User: The target is a DUF2249 domain-containing protein from Halorussus: MTGQTLDLRDVPPPERHPKVFDAFDELDSGEALTLVNDHDPKPLYYQMRTEVESFDADEYVVDKIGPDQFIATLRKE
The starting binder is a nanobody, numbered sequentially along its chain: EVQLVESGGGVVQPGGSLRLSCVASRINIRGLLMAWYRQTPGNQRDWLATILGNGRASYADSVKGRFTVSRDNAKNTVYLQMNSLRPEDTALYYCRDFANNYWGQGTLVTVSS

Structure prediction before any mutation:
Amino acid sequence: MTGQTLDLRDVPPPERHPKVFDAFDELDSGEALTLVNDHDPKPLYYQMRTEVESFDADEYVVDKIGPDQFIATLRKE
Amino acid sequence: EVQLVESGGGVVQPGGSLRLSCVASRINIRGLLMAWYRQTPGNQRDWLATILGNGRASYADSVKGRFTVSRDNAKNTVYLQMNSLRPEDTALYYCRDFANNYWGQGTLVTVSS
């Protein structure tokens, strides 16, 4: 996987948030991490907003494109 | 300015095949999640296929087994191979870059005798 897209659908649920945090930490300023998830990643958004200073919460975007497919964009300040 | 340009649309008979291309400029698609949608008049754009940076693809049930999405990062291009075309596949086909929310202008596919 390149460093800009992370597909969480194959990741066991307890490992998902840590994988996102690790991948996000590797971004350079201004870059974005695109997530594919089988559920609305709202809990992840709130955790990032609370815990990650470099997370640009105002730029957060989520699209539901199917019953089990959500795509979220997390941008680093 | 970033542009996505779709091409390859045209008129084809039922059962025929077409290959659509989406060429990106002013953005490198390597690592980006790209998608194909289609739209008929008066309706919302319908998702068809998604391809991840690593090449993993997902398809809507309506096109699974008939359409194949692929990418050529060296040419900065995403493809949609459409086989076994049906009249209901007649639509304007769009390419999308999710991370930056860019859309192409669309390429028209008409499946008709």
Where do they meet?

Model: Mainly along the target's strands and nearby loops. In the binder's CDR1, Gly31 hydrogen-bonds through its backbone to target Thr5, and Leu33 rests against target Thr34 and Ile71. In CDR2, Leu52 lies against target Asp7, while Arg56 forms salt bridges with target Asp7 and Asp10. Framework Trp47 covers target Ile65. In CDR3, Arg96 pairs with target Asp63, and Phe98 contacts target Asp63, Ile65 and Ile71. All structures and outcomes here are computed, not measured by experiment.

User: Were the binder to carry p.Leu32His, how would it fare relative to the start?

Model: It is predicted to bind better, and becomes the incumbent, the design on which the next trial builds. Leucine at this CDR1 position only grazes target Gln4 and Thr5. Histidine sits against target Gly3 and hydrogen-bonds to the backbone of Met1 and Gly3, so its polar ring may suit the target's N-terminus.

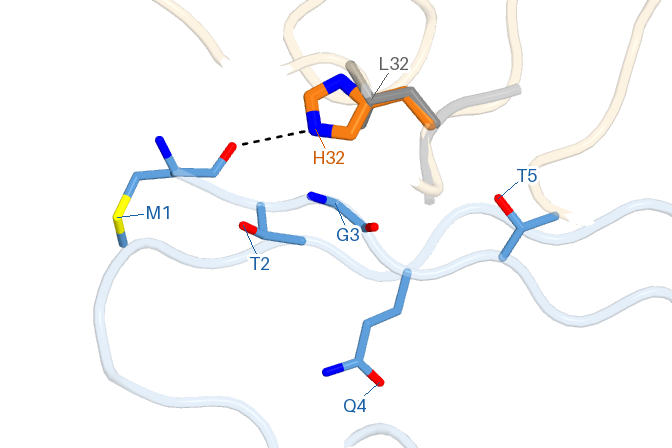
The p.Leu32His site, with the old side chain in gray, the new one in orange and target Met1 through Thr5 in blue. Each close-up shows one of several predicted models, with close polar atoms joined by dashes; the text counts only contacts that most of the models share.

User: Should p.Gly53Pro go into the affinity-maturation round?

Model: Yes; predicted binding improves greatly, and the mutation is kept. Glycine hardly reaches target Thr5, whereas proline presses against it. Binder Leu33 gains contact with target Val36, while binder Leu52 loses Thr5 and Val36. Proline probably adds a close-fitting surface and may also stiffen CDR2.

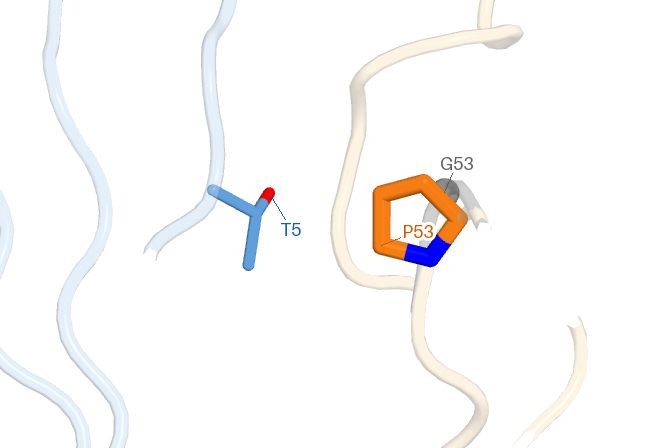
The p.Gly53Pro site beside target Thr5.

User: Classify the effect of p.His32Ser on affinity: enhancing, neutral, or detrimental?

Model: Detrimental in the prediction, so His32 stays. Serine gives up the contact with target Gly3 and merely brushes Thr5. A hydrogen bond appears between binder Ser58 and target Arg9, but apparently cannot make up for so short a side chain at position 32.

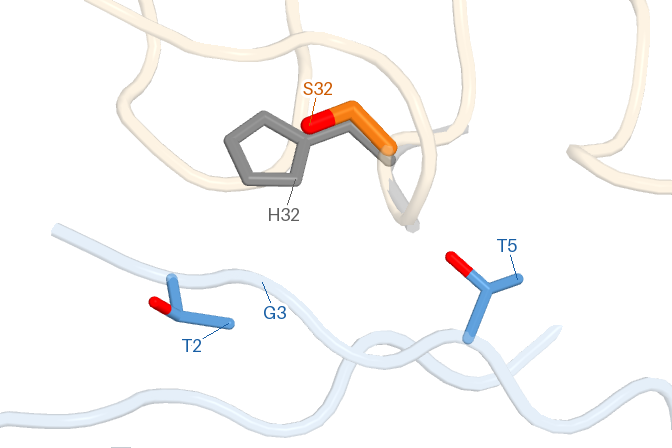
The p.His32Ser site with target Thr2, Gly3 and Thr5.

User: Label the p.Arg56Ser variant as gain, loss, or neutral for binding.

Model: Neutral, as modelled, and the incumbent stands. The salt bridges to target Asp7 and Asp10 disappear, and serine finds no lasting partner. Elsewhere, binder Phe98 gains a backbone hydrogen bond to target Thr73. That may compensate, or the bridges may be worth little, as is common when water competes for charged groups.

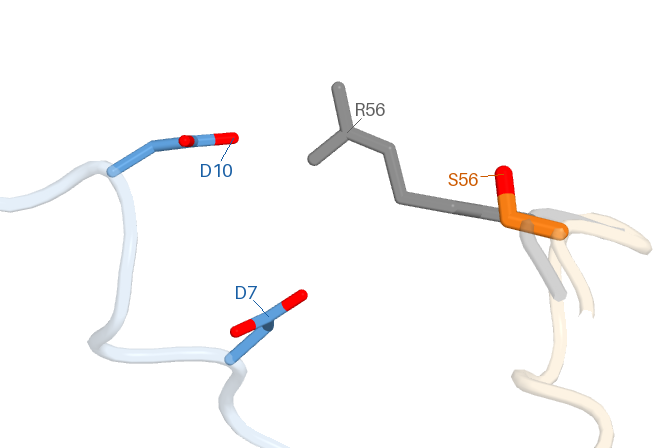
The p.Arg56Ser site with target Asp7 and Asp10.

User: How would you characterise the impact of p.Gly31Tyr on the bound state?

Model: Its computed stability is about the same, so tyrosine is not adopted. The backbone hydrogen bond to target Thr5 persists, and the new side chain lies against Thr2 and Gln4. Extra contact alone seems insufficient here.

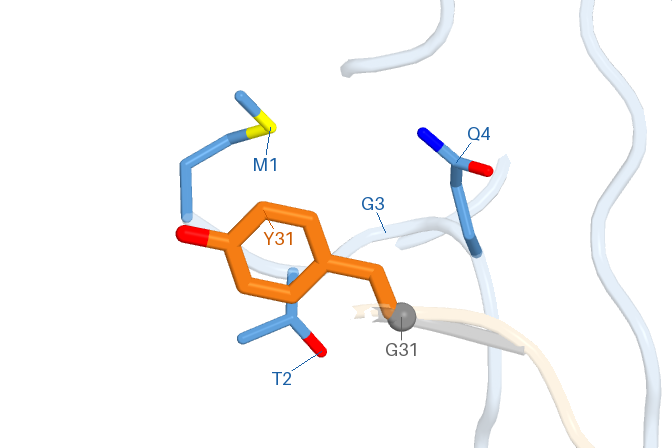
The p.Gly31Tyr site with target Met1 through Gln4.

User: Would p.Phe98Ser help or hurt the binder's grip?

Model: It is expected to weaken it severely, and Phe98 stays. In the incumbent, this CDR3 ring rests on target Ile71. Serine has a backbone hydrogen bond to target Thr73 instead, and binder Leu33 loses target Val36. The likely cost is nonpolar packing that a hydrogen bond does not replace.

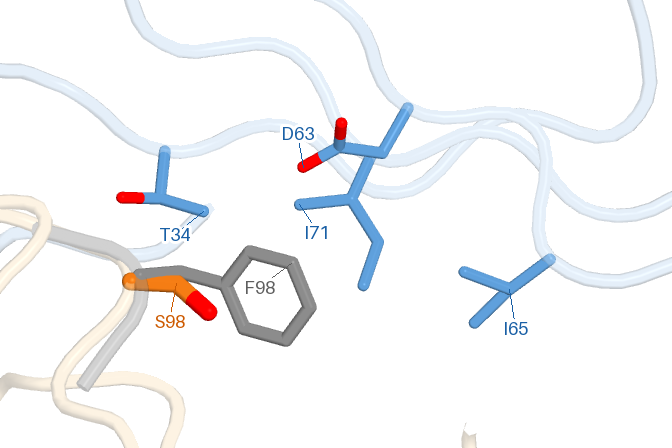
The p.Phe98Ser site with target Thr34, Asp63, Ile65 and Ile71.

User: Were the binder to carry p.His32Leu, how would it compare with the incumbent?

Model: It is predicted to be on par, so histidine remains. With Pro53 present, leucine reaches target Gly3 as histidine does, and binder Phe98 gains contact with target Asp63. Histidine's earlier advantage thus seems to depend on its surroundings. Taken with the serine trial, this suggests that reaching Gly3 matters more than polarity.

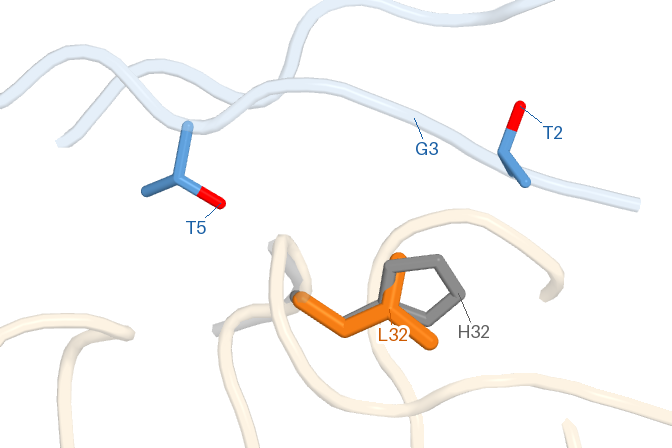
The p.His32Leu site with target Thr2, Gly3 and Thr5.

User: Should p.Arg56Lys go into the maturation round?

Model: It is optional; modelled binding seems unaffected, and arginine is retained. Lysine preserves the salt bridges to target Asp7 and Asp10, while lying near the like charge of target Arg9. Since serine also fares similarly, this position appears tolerant.

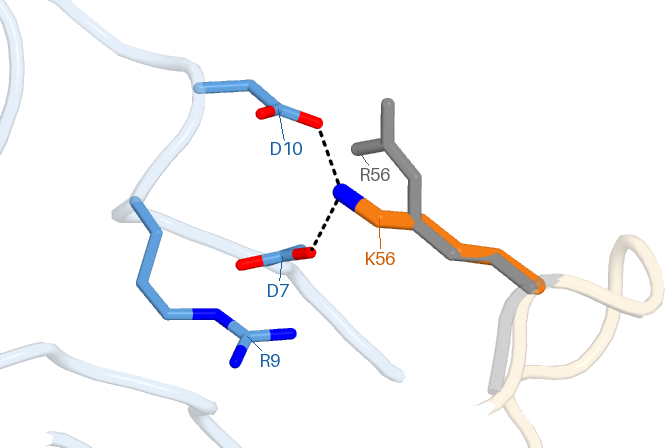
The p.Arg56Lys site with target Asp7, Arg9 and Asp10.

User: Is p.Ser58Asp enhancing, neutral, or detrimental for affinity?

Model: Enhancing, by prediction, and it joins the incumbent. Serine at this CDR2 position only skims target Arg9 and Gln69. Aspartate forms a salt bridge with Arg9 and settles against Gln69. The benefit plausibly comes from giving that arginine an oppositely charged partner.

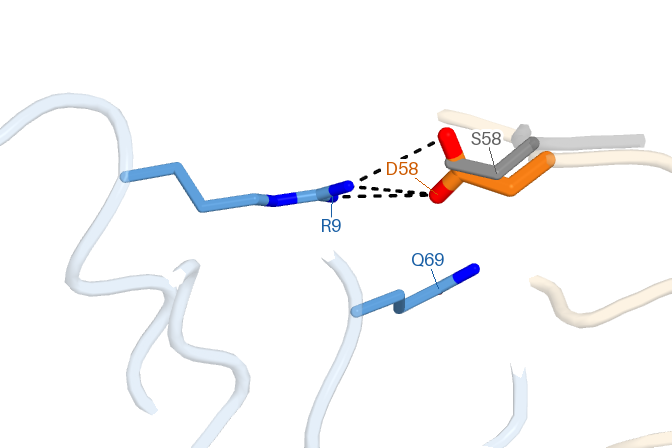
The p.Ser58Asp site with target Arg9 and Gln69.

User: Is p.Leu52Phe a gain, a loss, or neutral for binding?

Model: Neutral, as computed, so Leu52 stays. Leucine contacts target Asp7, and the larger ring extends to Thr5 and Val36 as well. However, binder Leu33 loses Val36, and binder Gly31 loses its backbone-to-backbone hydrogen bond with Thr5. Binder Asp58 also trades packing for a hydrogen bond at target Gln69. These changes may roughly cancel.

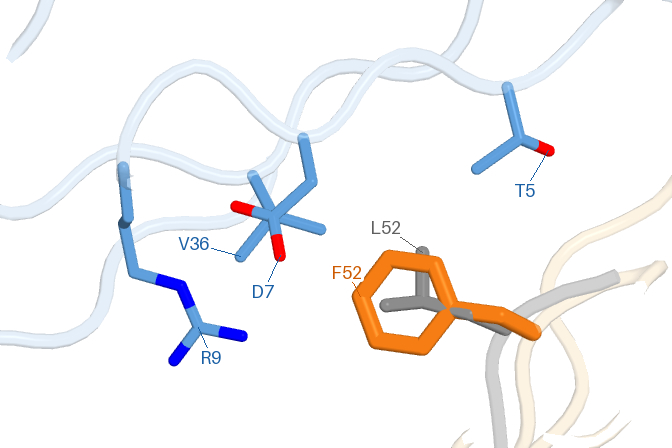
The p.Leu52Phe site with target Thr5, Asp7, Arg9 and Val36.

User: What does p.Gly31Thr do to the bound state?

Model: It is predicted to stabilise it, and is carried forward. Threonine preserves glycine's backbone hydrogen bonding with target Thr5, adds a hydrogen bond to the backbone of Gly3, and fits against Gln4. Binder His32 also gains contact with target Thr2. A small hydroxyl-bearing side chain seems able to engage the target's backbone without disturbing the existing pairing.

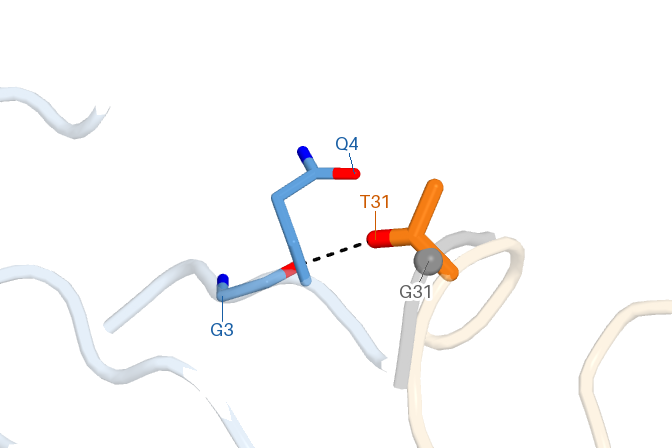
The p.Gly31Thr site with target Gly3 and Gln4.

User: Would p.Thr31Ile tighten or loosen the binder's grip?

Model: It is expected to loosen it, so Thr31 stays. Isoleucine is branched like threonine but has no hydroxyl. It touches target Gly3 and retains a backbone hydrogen bond to Thr5, yet loses the bond to Gly3, the contact with Gln4 and the backbone-to-backbone pairing with Thr5. This supports a role for the hydroxyl, though added bulk may also matter.

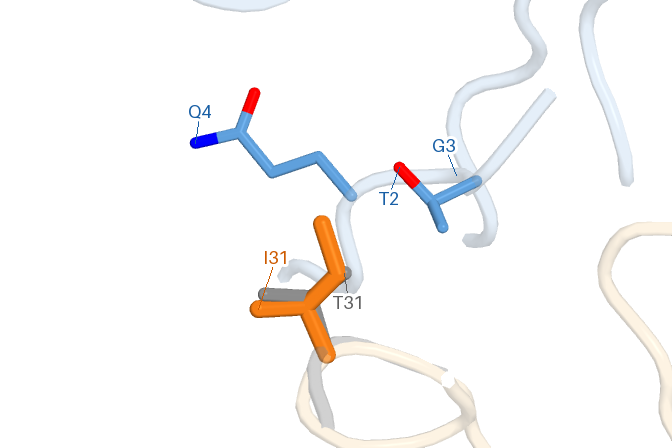
The p.Thr31Ile site with target Thr2, Gly3 and Gln4.

User: How would a binder carrying p.Asp58Leu fare against the incumbent?

Model: Worse, by prediction, and Asp58 remains. Leucine lies against target Arg9 and Gln69 but cannot form aspartate's salt bridge. Even with a new contact between binder Leu33 and target Thr5, the variant falls behind, suggesting that charge is what helps here.

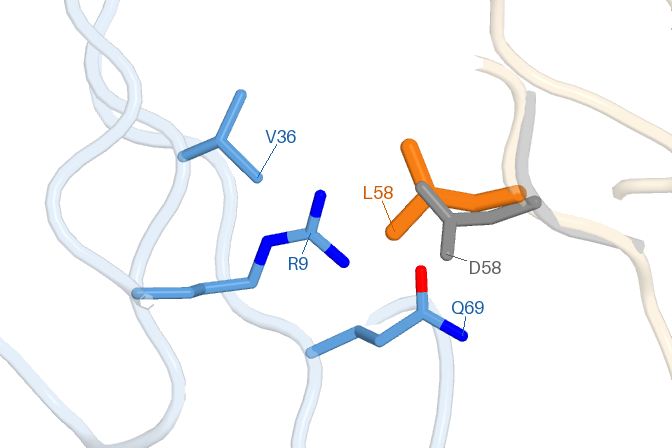
The p.Asp58Leu site with target Arg9, Val36 and Gln69.

User: Does p.Pro53Gly belong in the maturation round?

Model: No; it undermines modelled binding, so proline stays. Proline's contact with target Thr5 goes, and glycine makes no consistent contact of its own. Binder Leu52 picks up Thr5, but that apparently does not replace proline's fit or rigidity.

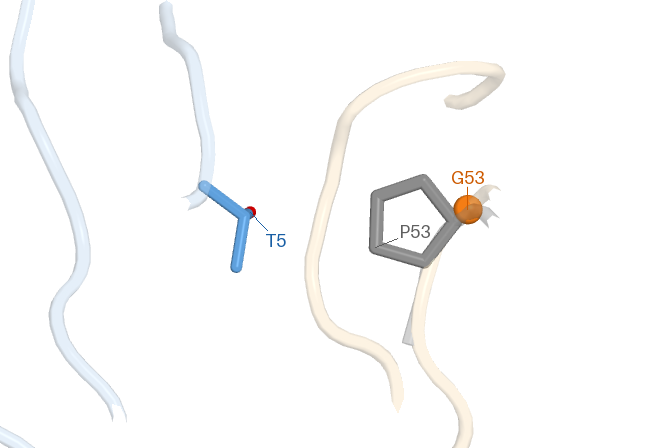
The p.Pro53Gly site beside target Thr5.

User: How would you classify the effect of p.Ile27Leu on affinity?

Model: Neutral in the prediction, leaving the incumbent unchanged. Either side chain at this CDR1 position makes only glancing contact with target Met1, so moving the branch point probably changes little at the interface.

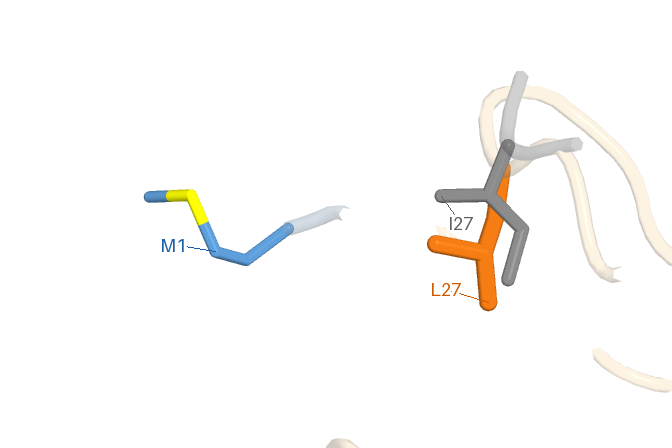
The p.Ile27Leu site beside target Met1.

User: Label p.Leu52Ile as gain, loss, or neutral for binding.

Model: A predicted loss, so leucine is retained. Isoleucine keeps the contact with target Asp7 and adds Thr5, while binder Leu33 shifts from target Val36 to Thr5. Phenylalanine at position 52 also costs Leu33 that contact without a penalty, though it reaches Val36 itself. Leaving Val36 uncovered may be the problem, but the contacts do not settle it.

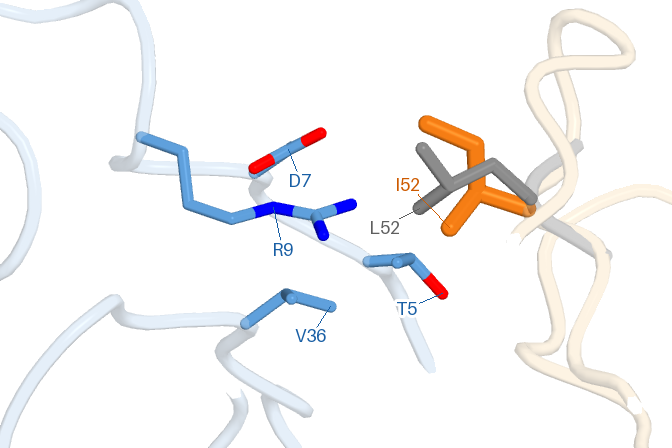
The p.Leu52Ile site with target Thr5, Asp7, Arg9 and Val36.

User: Which design comes out best overall?

Model: The one carrying p.Gly31Thr + p.Leu32His + p.Gly53Pro + p.Ser58Asp. It is predicted to bind far better than the start, with a confidently modelled interface. Its sequence is: EVQLVESGGGVVQPGGSLRLSCVASRINIRTHLMAWYRQTPGNQRDWLATILPNGRADYADSVKGRFTVSRDNAKNTVYLQMNSLRPEDTALYYCRDFANNYWGQGTLVTVSS

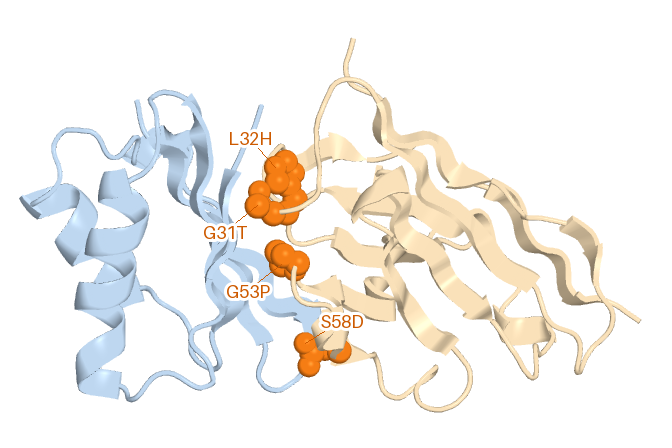
The whole final complex, with the target in pale blue, the binder in pale orange and the side chains that differ from the start as orange spheres.

User: What does this target want from a binder?

Model: The predictions favor a CDR1 that follows the target's N-terminal strand, with threonine at binder position 31 for hydrogen bonding and a side chain at 32 large enough to reach target Gly3, such as histidine or leucine. In CDR2, they favor proline at 53 against target Thr5, aspartate at 58 facing target Arg9, and leucine or phenylalanine at 52.

They also favor keeping binder Phe98 over target Ile71. Binder Leu33 and Trp47 cover neighbouring nonpolar surface, and binder Arg96 pairs with target Asp63, though no trial tests these residues. Binder positions 27 and 56 tolerate the substitutions tried.

Above all, the predictions argue against shrinking Phe98 to serine. They also disfavor isoleucine at 31 or 52, serine at 32, glycine at 53 and leucine at 58. Added aromatic bulk at 31 or 52 brings no computed benefit, so the kind of contact appears to matter more than the amount.